A binder to this site on acylphosphatase from Paracoccaceae had to cover exposed leucines and a tryptophan while accommodating the acidic and basic side chains around them. Mutations were tried stepwise in a 92-residue minibinder, each time on the best design so far, termed the baseline. All structures and effects on binding were computed, not measured.

Target sequence: MAAIIHERFVLSGDVGAPEFPAWIARHAARLGLQARMGPRSAGRLELTVGGPPDLVDAMELGCSLGPIGVWVETVDRESIGPEGARNVP

Starting binder: MSEEEEYERRRRRAIRIARRIIRNLRRLLRLLKRGEKENVGDAKEAGKGIKEAWEDLKKAHPEHRDMIEKFQEETKGEMEEFFKLADKILSQ

Co-folded model of the target and the binder:
């Protein structure tokens, strides 16, 4: 079976469009990925993504482009698997 | 920001995304070559997304279209190989 990874994506740019979170959810579902929205602000949007590594990579590409009305300058990725903050006392 | 600074900022973005499209295609091709049927349908959907990504990138950066097309052309063969392999696996 393919490995499953979990990562936090931090999207920076003009990312505050109200339709963007729903767009992200649809894109993740299209790729068979788990996705959970995190904190949002005018210039920053966080989400967690779970699934096969190469499909998580495809999710990053989709997020980088986004829909019309969104301009993502950078996507920063961080592993949050078993060695994440929840596993540190 | 000056027009020159904005032009260059948009150029850097276009190059960054073009490189990610290429990397993504190559990783998806590697996924198919591992022979796992479980993910191949989702990988094929991701491949359709790559076709869309090239067009969306050119639409978002019309002033850099020729440069983007050069990146796209460099990977035309890999794109063809990907869909042929995906269809072969899914037909089995």
């Amino acid at each position: 079976m393919a490995a499953i990874i979990h990562e936090r994506f931090v999207l920076s740019g003009d990312v505050g469009a109200p339709e963007f979170p729903a767009w992200i959810a649809r894109h993740a579902a299209r790729l068979g990925l788990q996705a959970r929205m995190g904190p949002r602000s005018a210039g920053r949007l966080e989400l967690t993504v779970g699934g096969p590594p190469d499909l998580v990579d495809a999710m990053e590409l989709g997020c980088s482009l986004g829909p019309i009305g969104v301009w993502v300058e950078t996507v920063d990725r961080e592993s949050i698997g078993p060695e994440g903050a929840r596993n540190v006392p | 920001m000056s027009e020159e600074e904005e032009y260059e900022r948009r150029r850097r973005r276009a190059i960054r995304i073009a490189r990610r499209i290429i990397r993504n295609l190559r990783r998806l091709l590697r996924l198919l070559k591992r022979g796992e049927k479980e993910n191949v349908g989702d990988a094929k959907e991701a491949g359709k997304g790559i076709k869309e990504a090239w067009e969306d990138l050119k639409k978002a950066h019309p002033e850099h279209r020729d440069m983007i097309e050069k990146f796209q052309e460099e990977t035309k063969g890999e794109m063809e190989e990907f869909f042929k392999l995906a269809d072969k696996i899914l037909s089995q």

## Step 1: R9W and I50W

Together, R9W and I50W were predicted to impair binding severely. Binder R9 had rested on target W71 and formed a salt bridge with target E73, while binder I50 grazed target L61. The variant could not be placed reliably, so neither tryptophan could be singled out, and both were discarded.

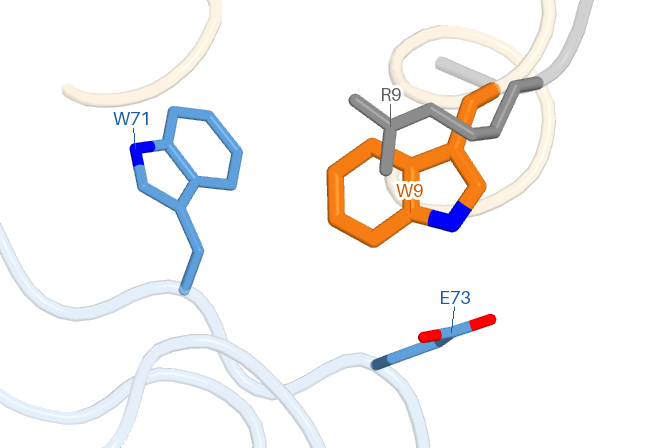
Binder R9W beside target W71 and E73, with the old side chain in gray, the new one in orange and target residues in blue. Only one of the repeated predictions is pictured each time, with dashes for its possible hydrogen bonds; only those that persist from model to model count as bonds in the text.

## Step 2: G49L

G49L left predicted binding about unchanged. The glycine, in the binder's second helix, had scarcely reached target R30, whereas leucine lay against target R30 and L31. The added contact brought no evident advantage, and the mutation was not kept.

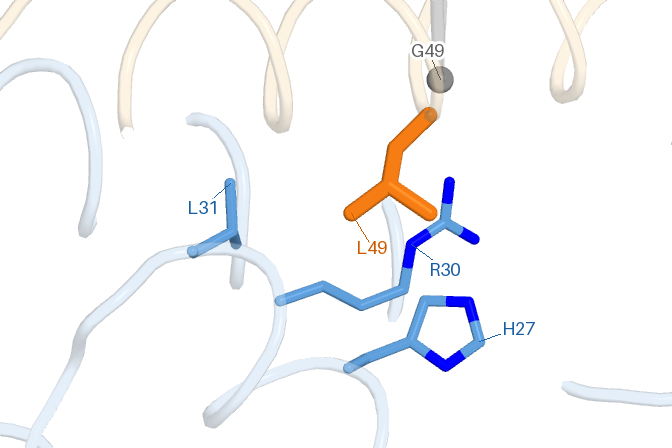
Binder G49L with target H27, R30 and L31.

## Step 3: R10A and L31F

With R10A and L31F, predicted binding was much weaker. Binder R10 had leaned on target W71, and binder L31 had brushed target D54. No dependable model of the complex emerged to separate the two effects, and the baseline stood.

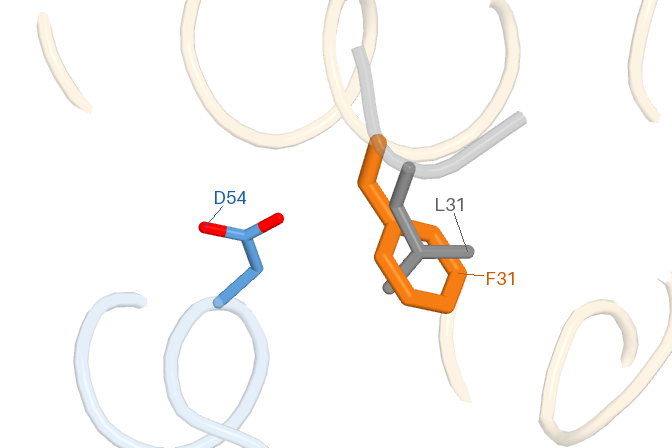
Binder L31F near target D54.

## Step 4: R10I and L57F

The predicted effect of R10I with L57F was strongly negative. The pair altered two existing contacts, binder R10 with target W71 and binder L57 with target L65. A poor fit of the branched or aromatic replacement was possible, but the binding mode was too uncertain to tell. Both were dropped.

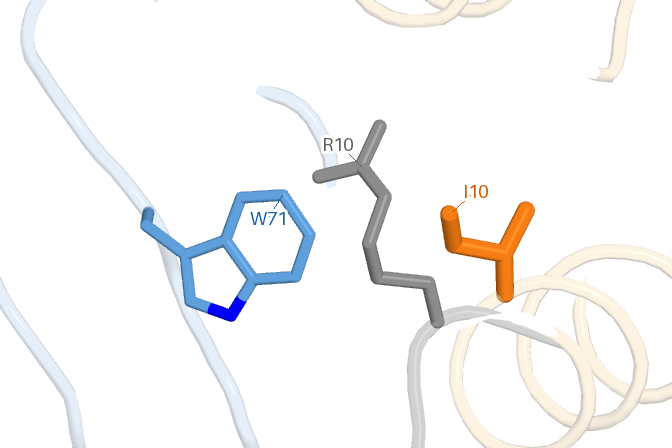
Binder R10I laid onto the earlier design's pose, beside target W71.

## Step 5: R10N and E45Y

R10N and E45Y were predicted to diminish binding greatly. Asparagine retained little of the arginine's contact with target W71. Tyrosine covered target R30 and L31 but gave up the glutamate's salt bridge to that arginine. Elsewhere, binder L57 left target L65, and binder R23 paired with target E60. The losses presumably outweighed the gains, and neither mutation was retained.

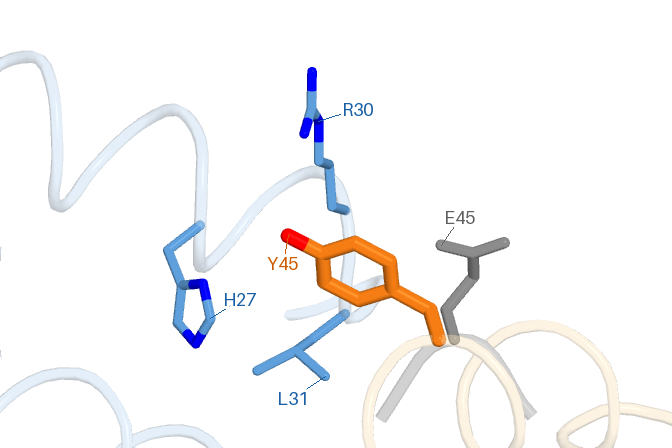
Binder E45Y with target H27, R30 and L31.

## Step 6: R27T and A43I

Combining R27T with A43I was predicted to be very harmful. Binder R27 had formed salt bridges with target D54 and D57, whereas the short, neutral threonine hardly reached D54. Binder position 43 lost its marginal contact with target L55, although binder L31 settled against target D54. Lost charge pairing was a plausible but unisolated cause, and the pair was rejected.

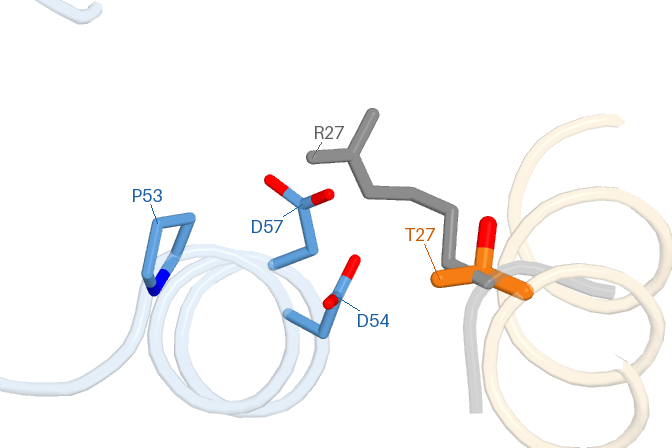
Binder R27T with target P53, D54 and D57.

## Step 7: R27Y

On its own, R27Y made predicted binding far weaker and was discarded. No reliable complex was obtained. Like threonine, tyrosine offers no positive charge to target D54 and D57, which suggested that this acidic patch favored a long, basic side chain at binder position 27.

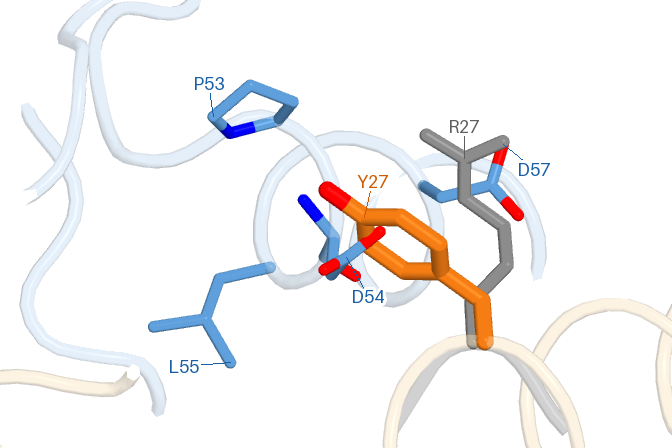
Binder R27Y laid onto the earlier design's pose, with target P53, D54, L55 and D57.

## Step 8: I50K

I50K was predicted to impair binding sharply. The isoleucine had only skimmed target L61, so its direct contacts did not explain the result. As in the variant containing I50W, no credible binding mode was found, perhaps because isoleucine supported the packing of the binder's own helices. It stayed in the baseline.

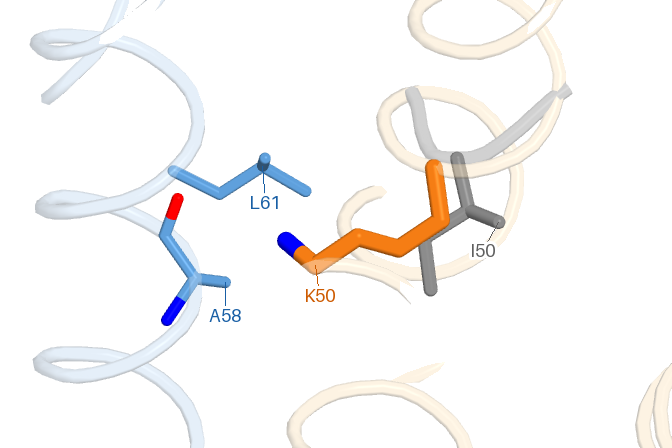
Binder I50K laid onto the earlier design's pose, near target A58 and L61.

## Step 9: R23W and A46V

R23W with A46V had a large negative predicted effect. Binder R23 had paired with target D57, though close to the like charge of target R77, and binder A46 had lightly touched target L31, L55 and A58. Lost charge or added bulk might have mattered, but the variant gave no trustworthy pose and was set aside.

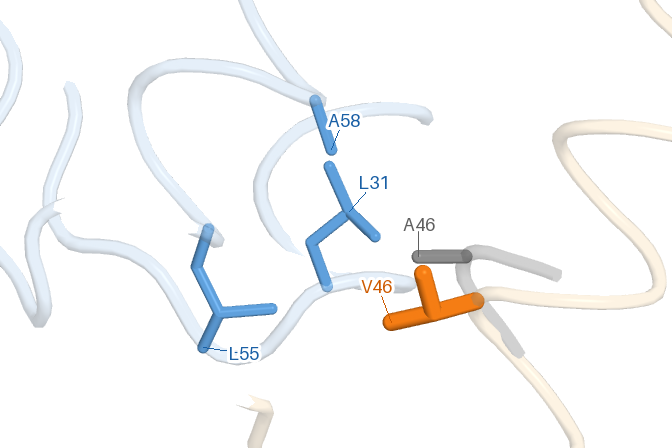
Binder A46V facing target L31, L55 and A58.

## Step 10: D42R

D42R was predicted to improve binding. The aspartate had contacted only target L31, while arginine extended across target L31, G32 and L55. Binder R23 also gained a salt bridge with target E60. Arginine's long aliphatic stem probably suited these leucines better than a short carboxylate did. This variant became the baseline.

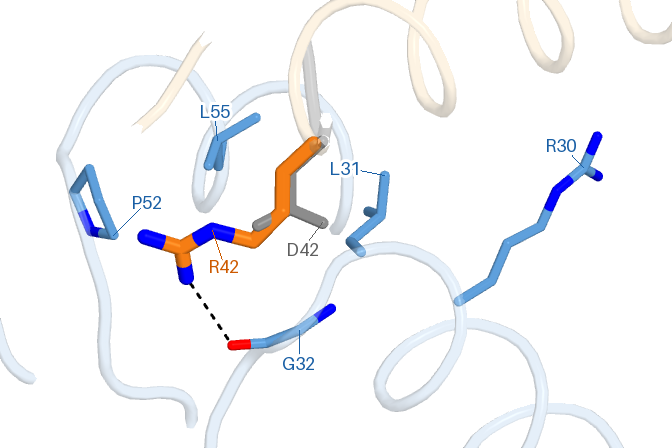
Binder D42R with target R30, L31, G32, P52 and L55.

## Step 11: R20L and G49L

Adding R20L and G49L was predicted to boost binding. Binder L20 stayed against target L61 but gave up the arginine's contact and salt bridge with target E60. Binder L49 covered target H27, R30 and L31, where glycine had offered almost nothing. Among other shifts, binder R42 reached target P52, while binder R9 and R23 lost salt bridges to target E73 and D57, respectively.

Better nonpolar packing may have outweighed the lost ion pairs. Because G49L alone had been neutral on the earlier baseline, the gain could have come from R20L or from a combination of mutations. Both leucines were carried forward with D42R.

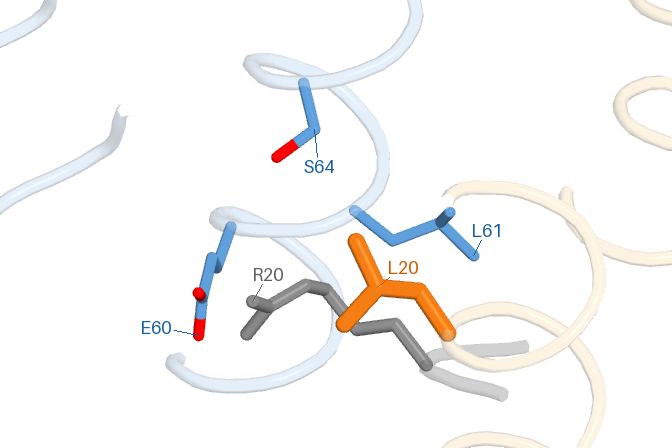
Binder R20L with target E60, L61 and S64.

## Step 12: R10A and N24A

R10A and N24A were jointly predicted to be harmless. Binder A10 kept little contact with target W71. Binder A24 sat against target A58, replacing the asparagine's hydrogen bond to that backbone and its contact with target L61. Restored salt bridges from binder R9 and R23 may have compensated. The baseline was retained.

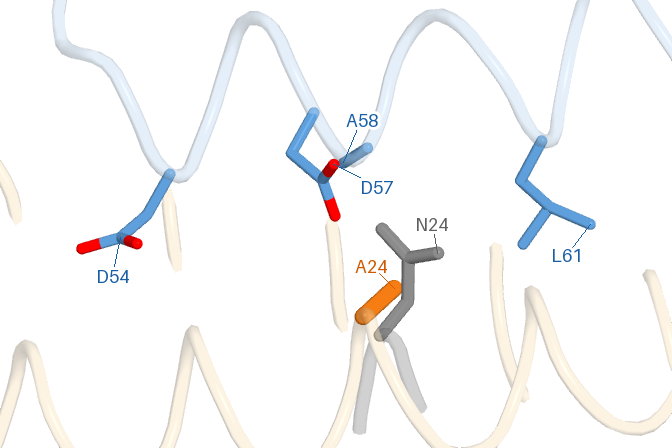
Binder N24A with target D54, D57, A58 and L61.

## Step 13: L31E and E36Q

Predicted binding was much the same after L31E and E36Q, which were not adopted. Binder position 31 still lay against target D54, and position 36 remained at the fringe of target A2. Binder R27 and R34 lost their salt bridges to target D54, possibly because of the new carboxylate nearby, suggesting that these particular pairings were dispensable here.

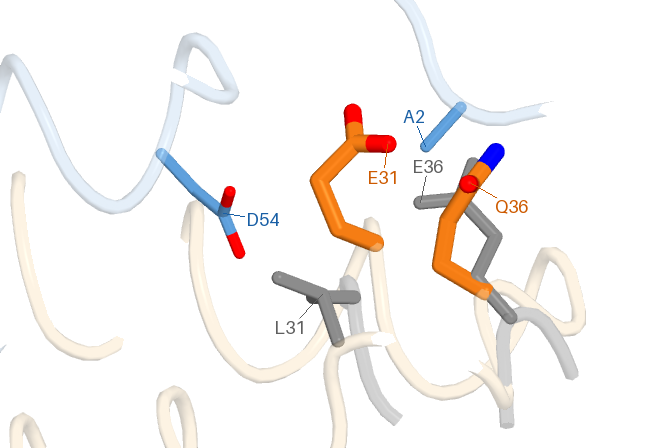
Binder L31E and E36Q with target A2 and D54.

## Step 14: N24Q

The predicted effect of N24Q was neutral. The longer amide moved its hydrogen bond from the backbone of target A58 to that of target D57, while lying against target A58 and L61. The exchange appeared roughly even, and asparagine was kept.

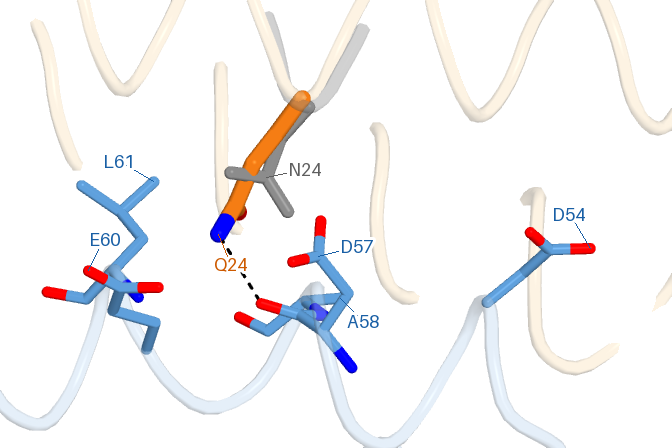
Binder N24Q with target D54, D57, A58, E60 and L61.

## Step 15: R13Q

R13Q was predicted neither to improve nor to impair binding appreciably. Glutamine preserved the contact with target W71 and hydrogen-bonded to the backbone of target V72 instead of target L65. A positive charge therefore seemed unnecessary at this position, but the baseline did not change.

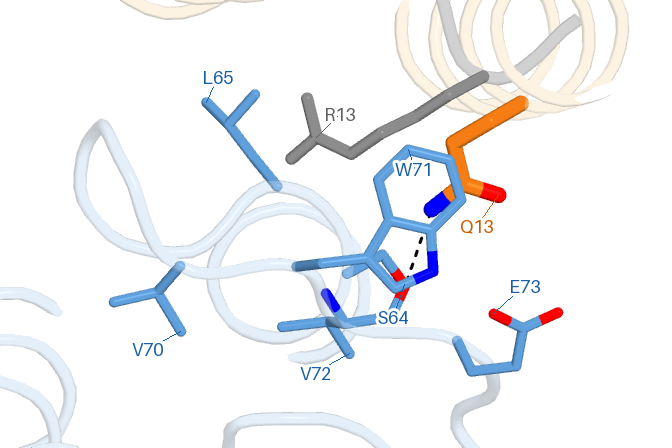
Binder R13Q with target S64, L65, V70, W71, V72 and E73.

## Step 16: R9L

R9L made little difference to predicted binding. Leucine rested on target W71 as arginine had, and in this baseline there was no salt bridge to target E73 to lose. Either aliphatic surface apparently sufficed against the indole ring. The mutation was not carried forward.

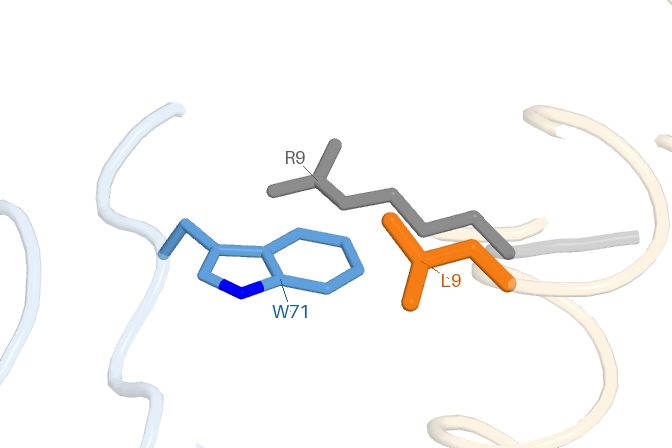
Binder R9L beside target W71.

## The resulting design

The best design came from step 11 and carried R20L, D42R and G49L. Its predicted binding was far stronger than that of the starting binder, and its interface was modelled with confidence.

Final binder: MSEEEEYERRRRRAIRIARLIIRNLRRLLRLLKRGEKENVGRAKEAGKLIKEAWEDLKKAHPEHRDMIEKFQEETKGEMEEFFKLADKILSQ

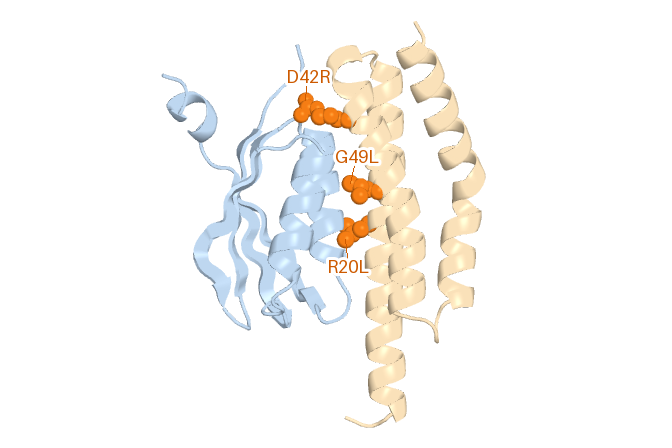
The final complex, with the target in pale blue, the binder in pale orange and the side chains that differ from the start as orange spheres.

Overall, the predictions favored nonpolar coverage of the target's leucines, bordered by complementary charges. On the binder's first helix, I17, L20 and I21 covered target L61 and L65. On the second, they favored a long arginine at position 42 across target L31, G32, P52 and L55, and accommodated leucine at 49 against target H27, R30 and L31. Binder R27 supplied the preferred positive charge opposite target D54 and D57, while binder E45 and E52 paired with target R30.

Binder positions 9, 10 and 13, around target W71, tolerated certain uncharged replacements in the improved design, and position 24 accepted alanine or glutamine. The predictions argued against removing the charge at binder position 27 or replacing binder I50. Less certainly, since these were tested only in pairs, they also disfavored losing the acid at binder position 45, enlarging the alanines at 43 and 46, and placing aromatic rings at 9, 23, 31 or 57.